The target is small ribosomal subunit protein uS8 from the Parcubacteria group, a component of the bacterial ribosome. The binding site lies near the end of the chain shown, where two loops, a short helix and nearby strand residues present a mix of hydrophobic side chains and lysines.

Target sequence: MVGDPIGDMFSRINNAGRAKKSVVAVPYSKIKMEIAKLLEKRGLAGEAARKGKKNRRAIELPLFYDESGSGKITEIKRVSKPSRRIYKGWRELKPVKGGTGLYIISTPFGIIDDKQARKLKVGGEILGEAW

The starting design, a helical minibinder of 82 residues: MTEREILERIIAEGMRLGERYRRIVEEYKRGNQDDADTEKMIVAIFKGLLESPEDPSDEAERLAQLSKRLMIILQRKRRARQ

The predicted pose of the binder on its target:
Amino acid sequence: MVGDPIGDMFSRINNAGRAKKSVVAVPYSKIKMEIAKLLEKRGLAGEAARKGKKNRRAIELPLFYDESGSGKITEIKRVSKPSRRIYKGWRELKPVKGGTGLYIISTPFGIIDDKQARKLKVGGEILGEAW
Amino acid sequence: MTEREILERIIAEGMRLGERYRRIVEEYKRGNQDDADTEKMIVAIFKGLLESPEDPSDEAERLAQLSKRLMIILQRKRRARQ
Repeated sequence: MVGDPIGDMFSRINNAGRAKKSVVAVPYSKIKMEIAKLLEKRGLAGEAARKGKKNRRAIELPLFYDESGSGKITEIKRVSKPSRRIYKGWRELKPVKGGTGLYIISTPFGIIDDKQARKLKVGGEILGEAW
Repeated sequence: MTEREILERIIAEGMRLGERYRRIVEEYKRGNQDDADTEKMIVAIFKGLLESPEDPSDEAERLAQLSKRLMIILQRKRRARQ
């Protein structure tokens, strides 16, 4: 049992990127699938796929690399942790890496990025940042 | 505004804002109209507003604000039962 399932997801993505894997697999959860779809929507990862049966479901997330072999995702860093939750209002969100990255934000309406947060003036828990 | 007043405003605004939102409101009306159905409705409305390619109109911003208010009320009710 993992004490920080979202942190585990981020670690698996980072490790897969360093190992130049074409796909990363993480144990399924609704929140993780929403994070994966956000990365897909922003063009940082491929189409997230749900695999397996009910109690062994996983998310398979394709990873992309440029001509030099550098991943489209350089790193996903955990921000809010179970031991210390970090919340920010939409006005407090600063651009990640000069605007080339994103915050991954949990709101009552789902997982969104900082661009979406500013659009409808909604804040939430900062799960992480990706660039 | 009371919870019921906010809900009635969301329903009215959703019915007028566009086809997607009208369908969401109509689905809510076909259900039990309990707190769970209300939450599903406002989540769906808010997602539609986020997915719109255009900058939000004054009407869309108002609907988003009402949705945020109602979600806070529903979450407080849920916590009070714990």

All the structures and binding outcomes here are computed, and none has been measured. In the starting model, the binder's third and fourth helices and the loop between them face the target, reaching Pro108 and Phe109 on one side of the site and Gln116, Lys119, Leu120, Lys121 and Val122 on the other. Each variant is built on, and compared with, the best design so far, called the template.

The short version for K68V: better predicted binding. On the binder's fourth helix, Lys68 lies against target Phe109 and Val122 and hydrogen bonds to the backbone of Leu120 and Lys121. Valine gives up those bonds, keeps both packing partners and adds target Pro108. A compact hydrophobic group seems to suit this patch better than a long, charged one. This variant becomes the template.

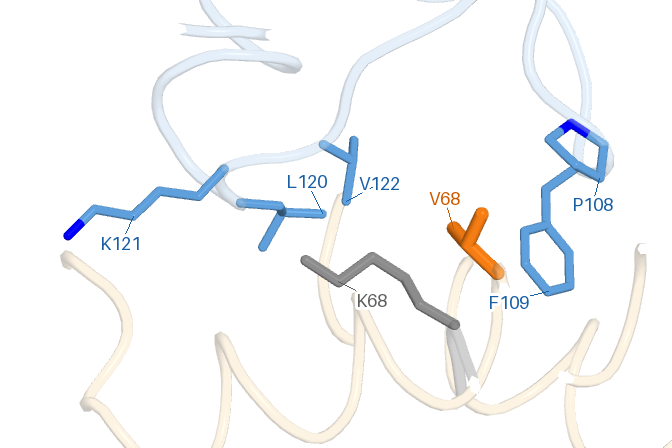
K68V, with the old side chain in gray, the new one in orange, and target Pro108, Phe109, Leu120, Lys121 and Val122 in blue. Dashes in these pictures mark polar contacts in a single prediction; only those that persist from model to model count as bonds in the text.

Carrying V43L+P56L, the binder is expected to be much weaker than the template. Position 43, on the third helix, still meets target Phe109, and position 56, in the loop, still meets Lys119 and Leu120, but binder Leu50 loses touch with target Ile112. Proline's rigidity may help shape the loop, though the two changes cannot be judged separately.

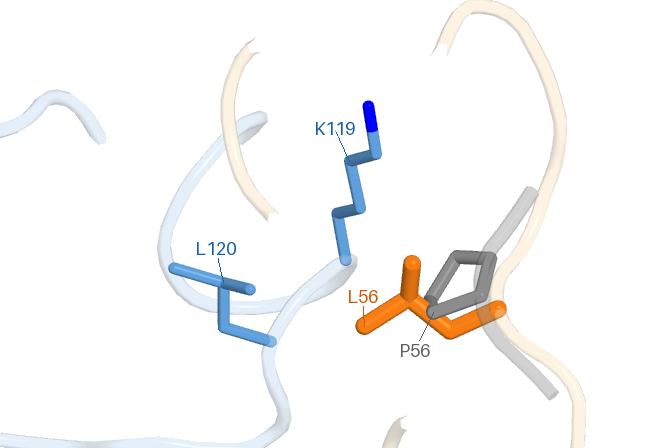
P56L beside target Lys119 and Leu120.

The Q65M+M71Y variant is modelled as binding far less strongly. Both changes are on the fourth helix, where Gln65 hydrogen bonds to the backbone of target Lys121 and Met71 rests on target Pro108 and Phe109. Methionine's side chain cannot make that bond, and tyrosine may be too bulky. The variant cannot be placed reliably on the target, so these remain guesses.

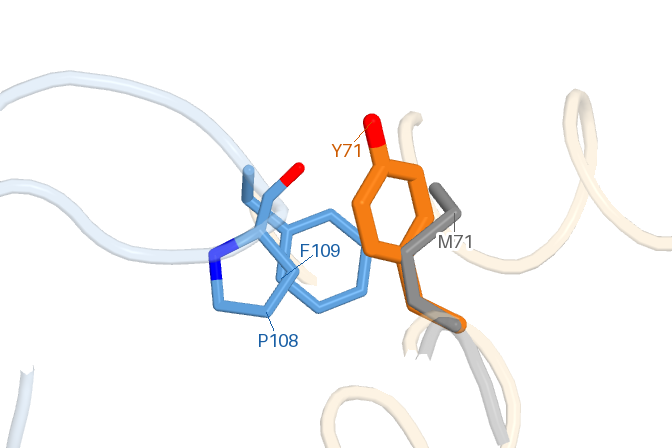
M71Y near target Pro108 and Phe109, with the variant laid onto the template's pose.

The interaction between the target and the S52R variant is predicted to suffer. This binder loop position bonds to target Lys119 through its backbone, and arginine preserves that. However, binder Leu50 loses its own backbone bond to Lys119, and binder Pro56 comes away from target Leu120. The long, positive side chain may unsettle a loop lying beside a target lysine.

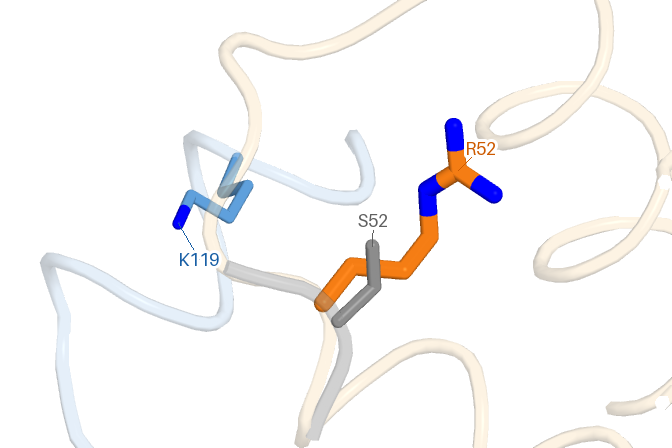
S52R next to target Lys119.

For A64V, the computed result is little change in binding. Ala64, on the fourth helix, sits against target Leu120, whereas valine only grazes Leu120 and Phe109. Binder Phe46 gains contact with target Ile112, while some packing elsewhere disappears. The extra bulk appears to reshuffle the interface for no net gain, and alanine stays.

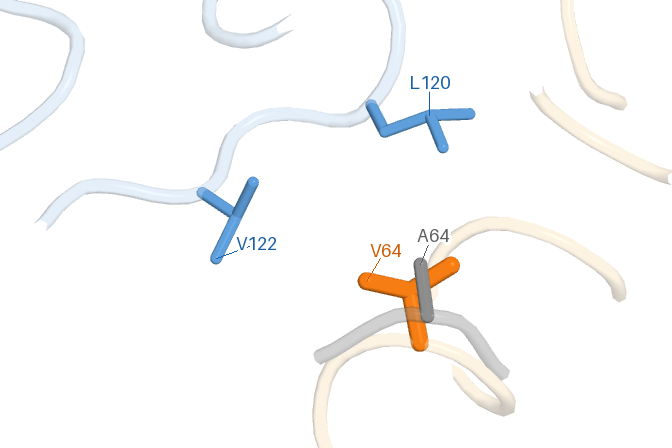
A64V with target Leu120 and Val122.

With I42L+V43S, the design is expected to be a stronger binder than the template. Both third-helix positions start out against target Phe109. Leucine maintains that contact, the smaller serine nearly lets go, and binder Gln75 gains a hydrogen bond to the backbone of target Pro108. The pair may let the helices settle better around this target loop, and both changes are carried forward.

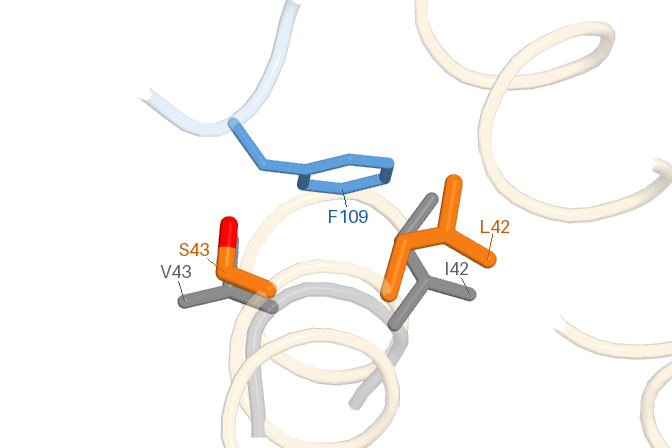
I42L+V43S around target Phe109.

The E61R+A64I variant is predicted to bind less strongly. On the fourth helix, Glu61 forms a salt bridge with target Lys121, and arginine puts a positive charge beside that lysine instead. Binder Ile64 still meets target Leu120, but binder Leu49 no longer does. Repulsion and crowding could each contribute.

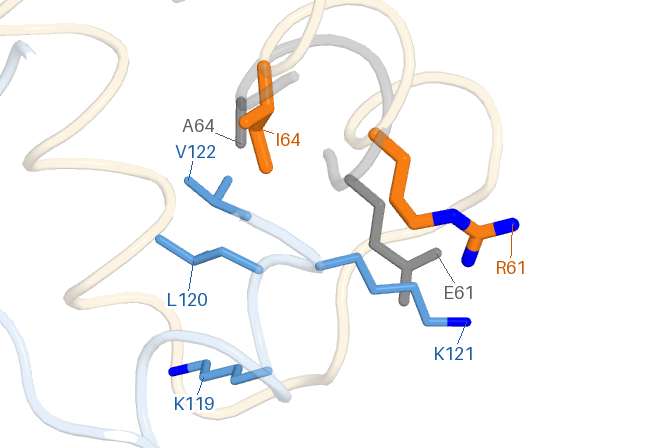
E61R+A64I facing target Lys119, Leu120, Lys121 and Val122.

Binding between the target and the L42S+Q65F variant is expected to suffer badly. Binder Ser42 still reaches target Phe109, though with less hydrophobic surface than leucine. Binder Phe65 forfeits glutamine's bond to the target Lys121 backbone and only brushes Val122. Binder Pro56 and Ala64 also leave target Leu120, and the Gln75 hydrogen bond goes, suggesting a poorer fit across the site.

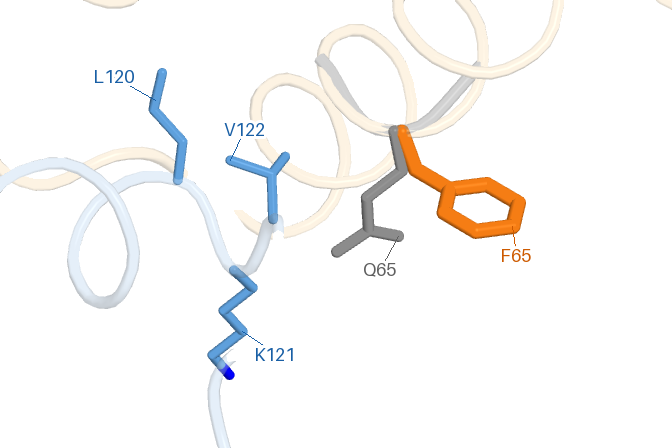
Q65F alongside target Leu120, Lys121 and Val122.

The short version for L49I: much worse predicted binding. Either side chain on the third helix touches target Leu120, but with isoleucine, binder Leu50, Pro56 and Val68 lose target Ile112, Leu120 and Val122, respectively. Isoleucine branches closer to the backbone, and that small difference in shape may shift how the helix sits.

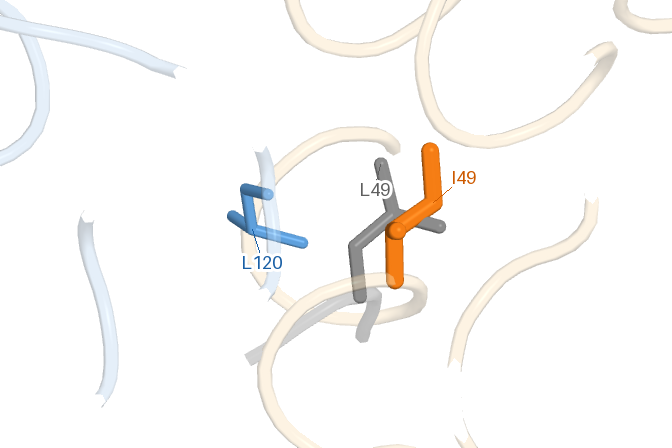
L49I against target Leu120.

Carrying F46R+S52D, the binder is modelled as far weaker than the template. Binder Phe46, on the third helix, nestles among target Phe109, Leu120 and Val122, while binder Ser52 makes its backbone bond to target Lys119. No dependable bound structure emerges for the variant. Burying arginine among hydrophobic groups is a plausible cost, though the aspartate may matter too.

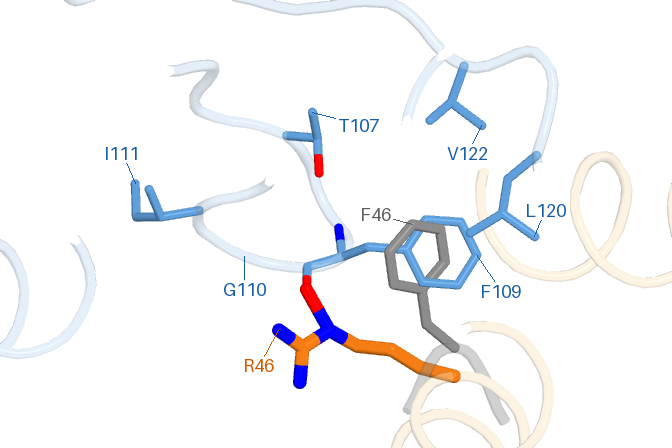
F46R amid target Thr107, Phe109, Ile111, Leu120 and Val122.

The E13I+E61V variant is predicted to bind more strongly. Position 13, on the binder's first helix, has no consistent target contact before or after. At 61, valine drops the salt bridge to target Lys121 but still packs against that residue, perhaps along its hydrocarbon stem. Exposed salt bridges often contribute little, but the contacts do not show which change helps. Both enter the template.

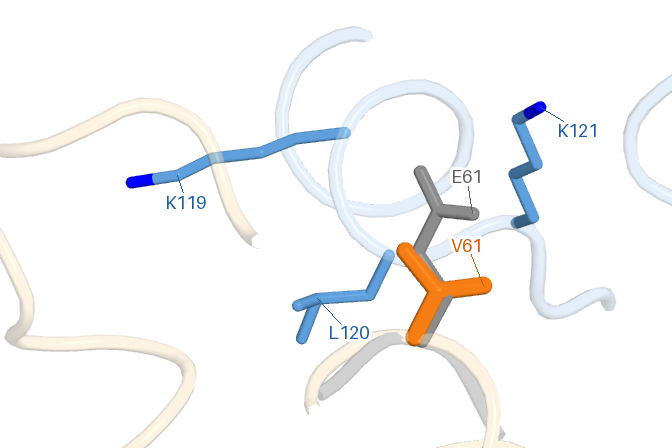
E61V near target Lys119, Leu120 and Lys121.

The target's interaction with the S43G+M71Y variant is predicted to weaken sharply. Like serine, glycine hardly reaches target Phe109, and it can destabilize a helix. Tyrosine keeps methionine's partners, target Pro108 and Phe109, but binder Val68 loses target Val122, and binder Ile72 and Gln75 lose their packing and hydrogen bond with Pro108. The stiff ring may displace the fourth helix, although neither tyrosine variant tests it alone.

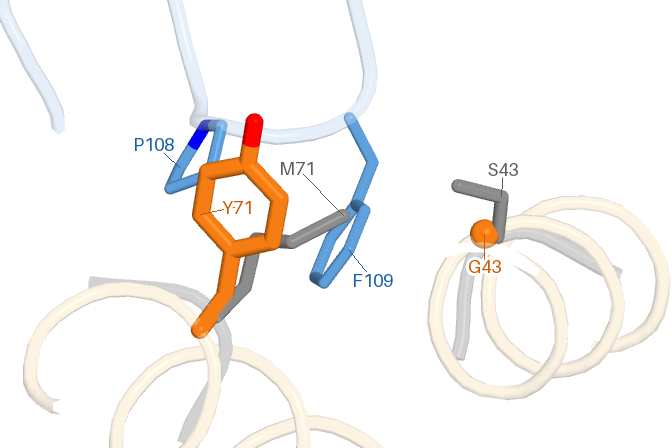
S43G+M71Y beside target Pro108 and Phe109.

For A64V+V68L, the computed result is worse binding. Binder position 64 keeps target Leu120, position 68 keeps Pro108, Phe109 and Val122, and binder Phe46 even gains target Ile112. These contacts do not explain the decline. A64V made little difference on an earlier template, which casts suspicion on the leucine or the combination.

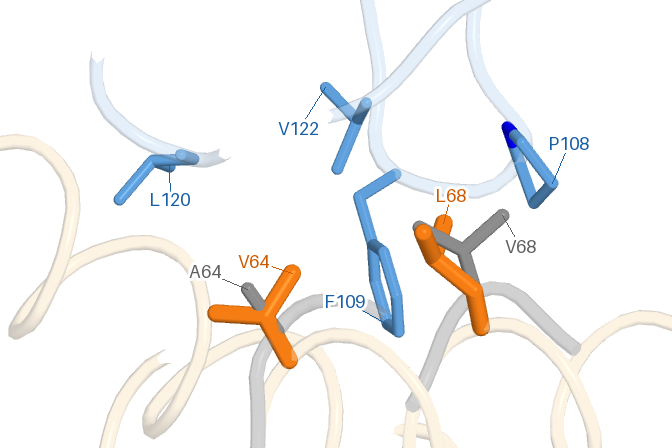
A64V+V68L with target Pro108, Phe109, Leu120 and Val122.

With L50G, the design is expected to be a much weaker binder than the template. Leu50, near the end of the third helix, spans target Ile112, Gln116 and Leu120. Glycine has no side chain to fill that space and may loosen the helix as well. The variant's position on the target is too uncertain to read new contacts.

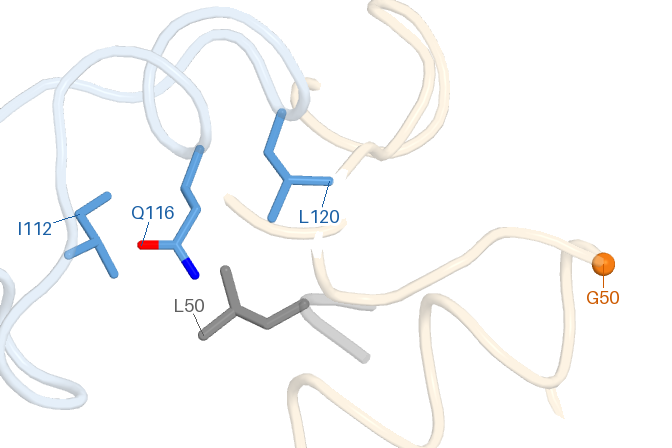
L50G by target Ile112, Gln116 and Leu120, with the variant laid onto the template's pose.

The L50N variant is modelled as binding far less strongly. Asparagine is close to leucine in size but polar. The binder adopts a different pose, in which leucine's packing gives way to a hydrogen bond between the backbones of binder Asn50 and target Pro108. Together with the glycine result, this suggests the position needs hydrophobic bulk.

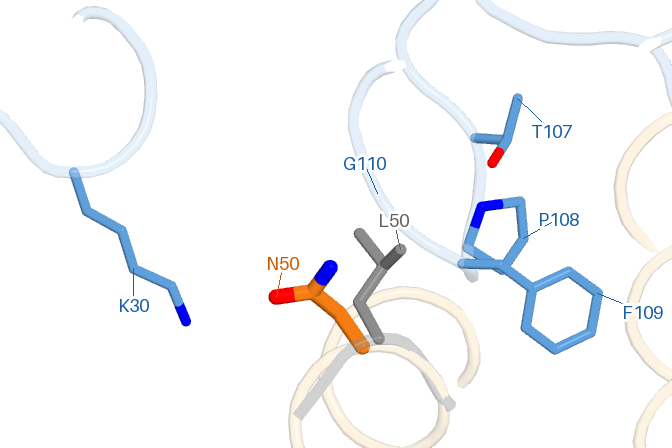
L50N near target Lys30, Thr107, Pro108 and Phe109, with the old binder laid onto the new pose.

The interaction between the target and the K47R+Q65R variant is predicted to be largely unaffected. Neither residue at 47, on the third helix, makes lasting target contact. Binder Arg65 keeps the hydrogen bond to the target Lys121 backbone and also leans on that residue, so it seems able to stand in for glutamine. The template stays as it is.

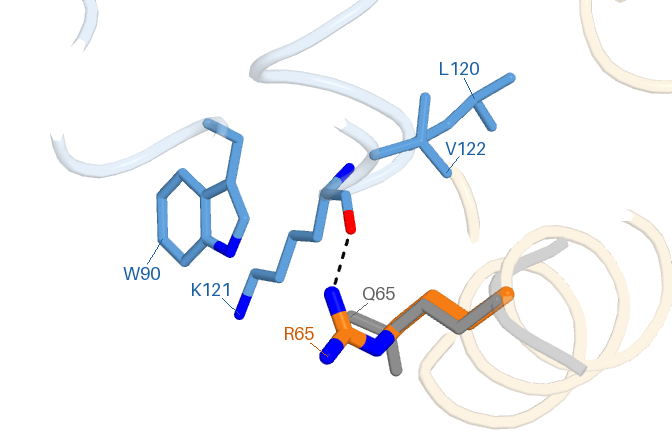
Q65R with target Trp90, Leu120, Lys121 and Val122.

The short version for L49I+V68F: worse predicted binding. Binder Ile49 only skims target Leu120, where leucine packed against it. Binder Phe68 retains target Pro108, Phe109 and Val122 and adds Thr107. Since L49I alone fared very poorly on an earlier template, it could account for the loss, leaving phenylalanine's own effect unresolved.

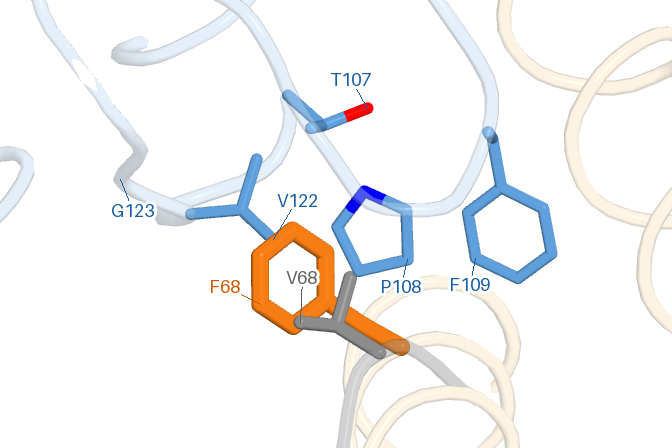
V68F among target Thr107, Pro108, Phe109 and Val122.

The best design overall carries E13I+I42L+V43S+E61V+K68V. Its interface is modelled with confidence, and it is predicted to bind far better than the starting design.

Final sequence: MTEREILERIIAIGMRLGERYRRIVEEYKRGNQDDADTEKMLSAIFKGLLESPEDPSDEAVRLAQLSVRLMIILQRKRRARQ

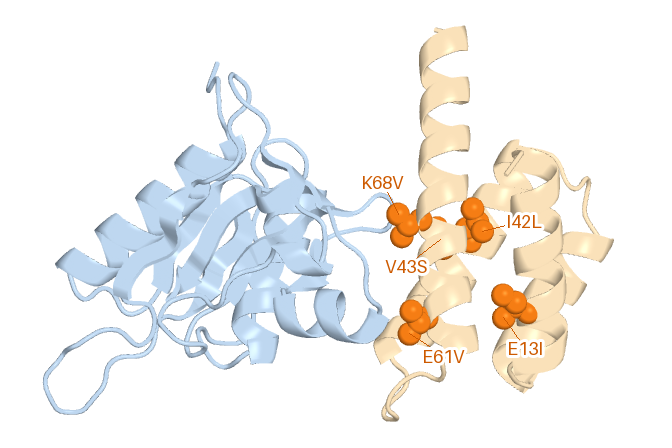
The whole final complex, with the target in pale blue, the binder in pale orange and the side chains that differ from the start as orange spheres.

For this target, the predictions favor a closely fitted hydrophobic face over Pro108, Phe109, Ile112, Leu120 and Val122. The binder's third helix supplies Leu42, the aromatic Phe46, Leu49 and Leu50, with leucine's shape apparently important at 49 and its nonpolar bulk at 50. The fourth helix adds a small Ala64, a compact Val68, a flexible Met71 and Ile72.

Around that core, the predictions favor hydrogen bond donors at binder positions 65 and 75 to meet the target's backbone, and a loop that retains Ser52 and Pro56. Serine is acceptable at 43, and valine at 61 serves without a salt bridge to target Lys121. They argue against glycine or asparagine at 50, isoleucine at 49 and arginine at 52. More tentatively, because the evidence comes from paired changes, they also discourage a positive charge at 46 or 61, tyrosine at 71, and side chains at 65 that cannot donate a hydrogen bond.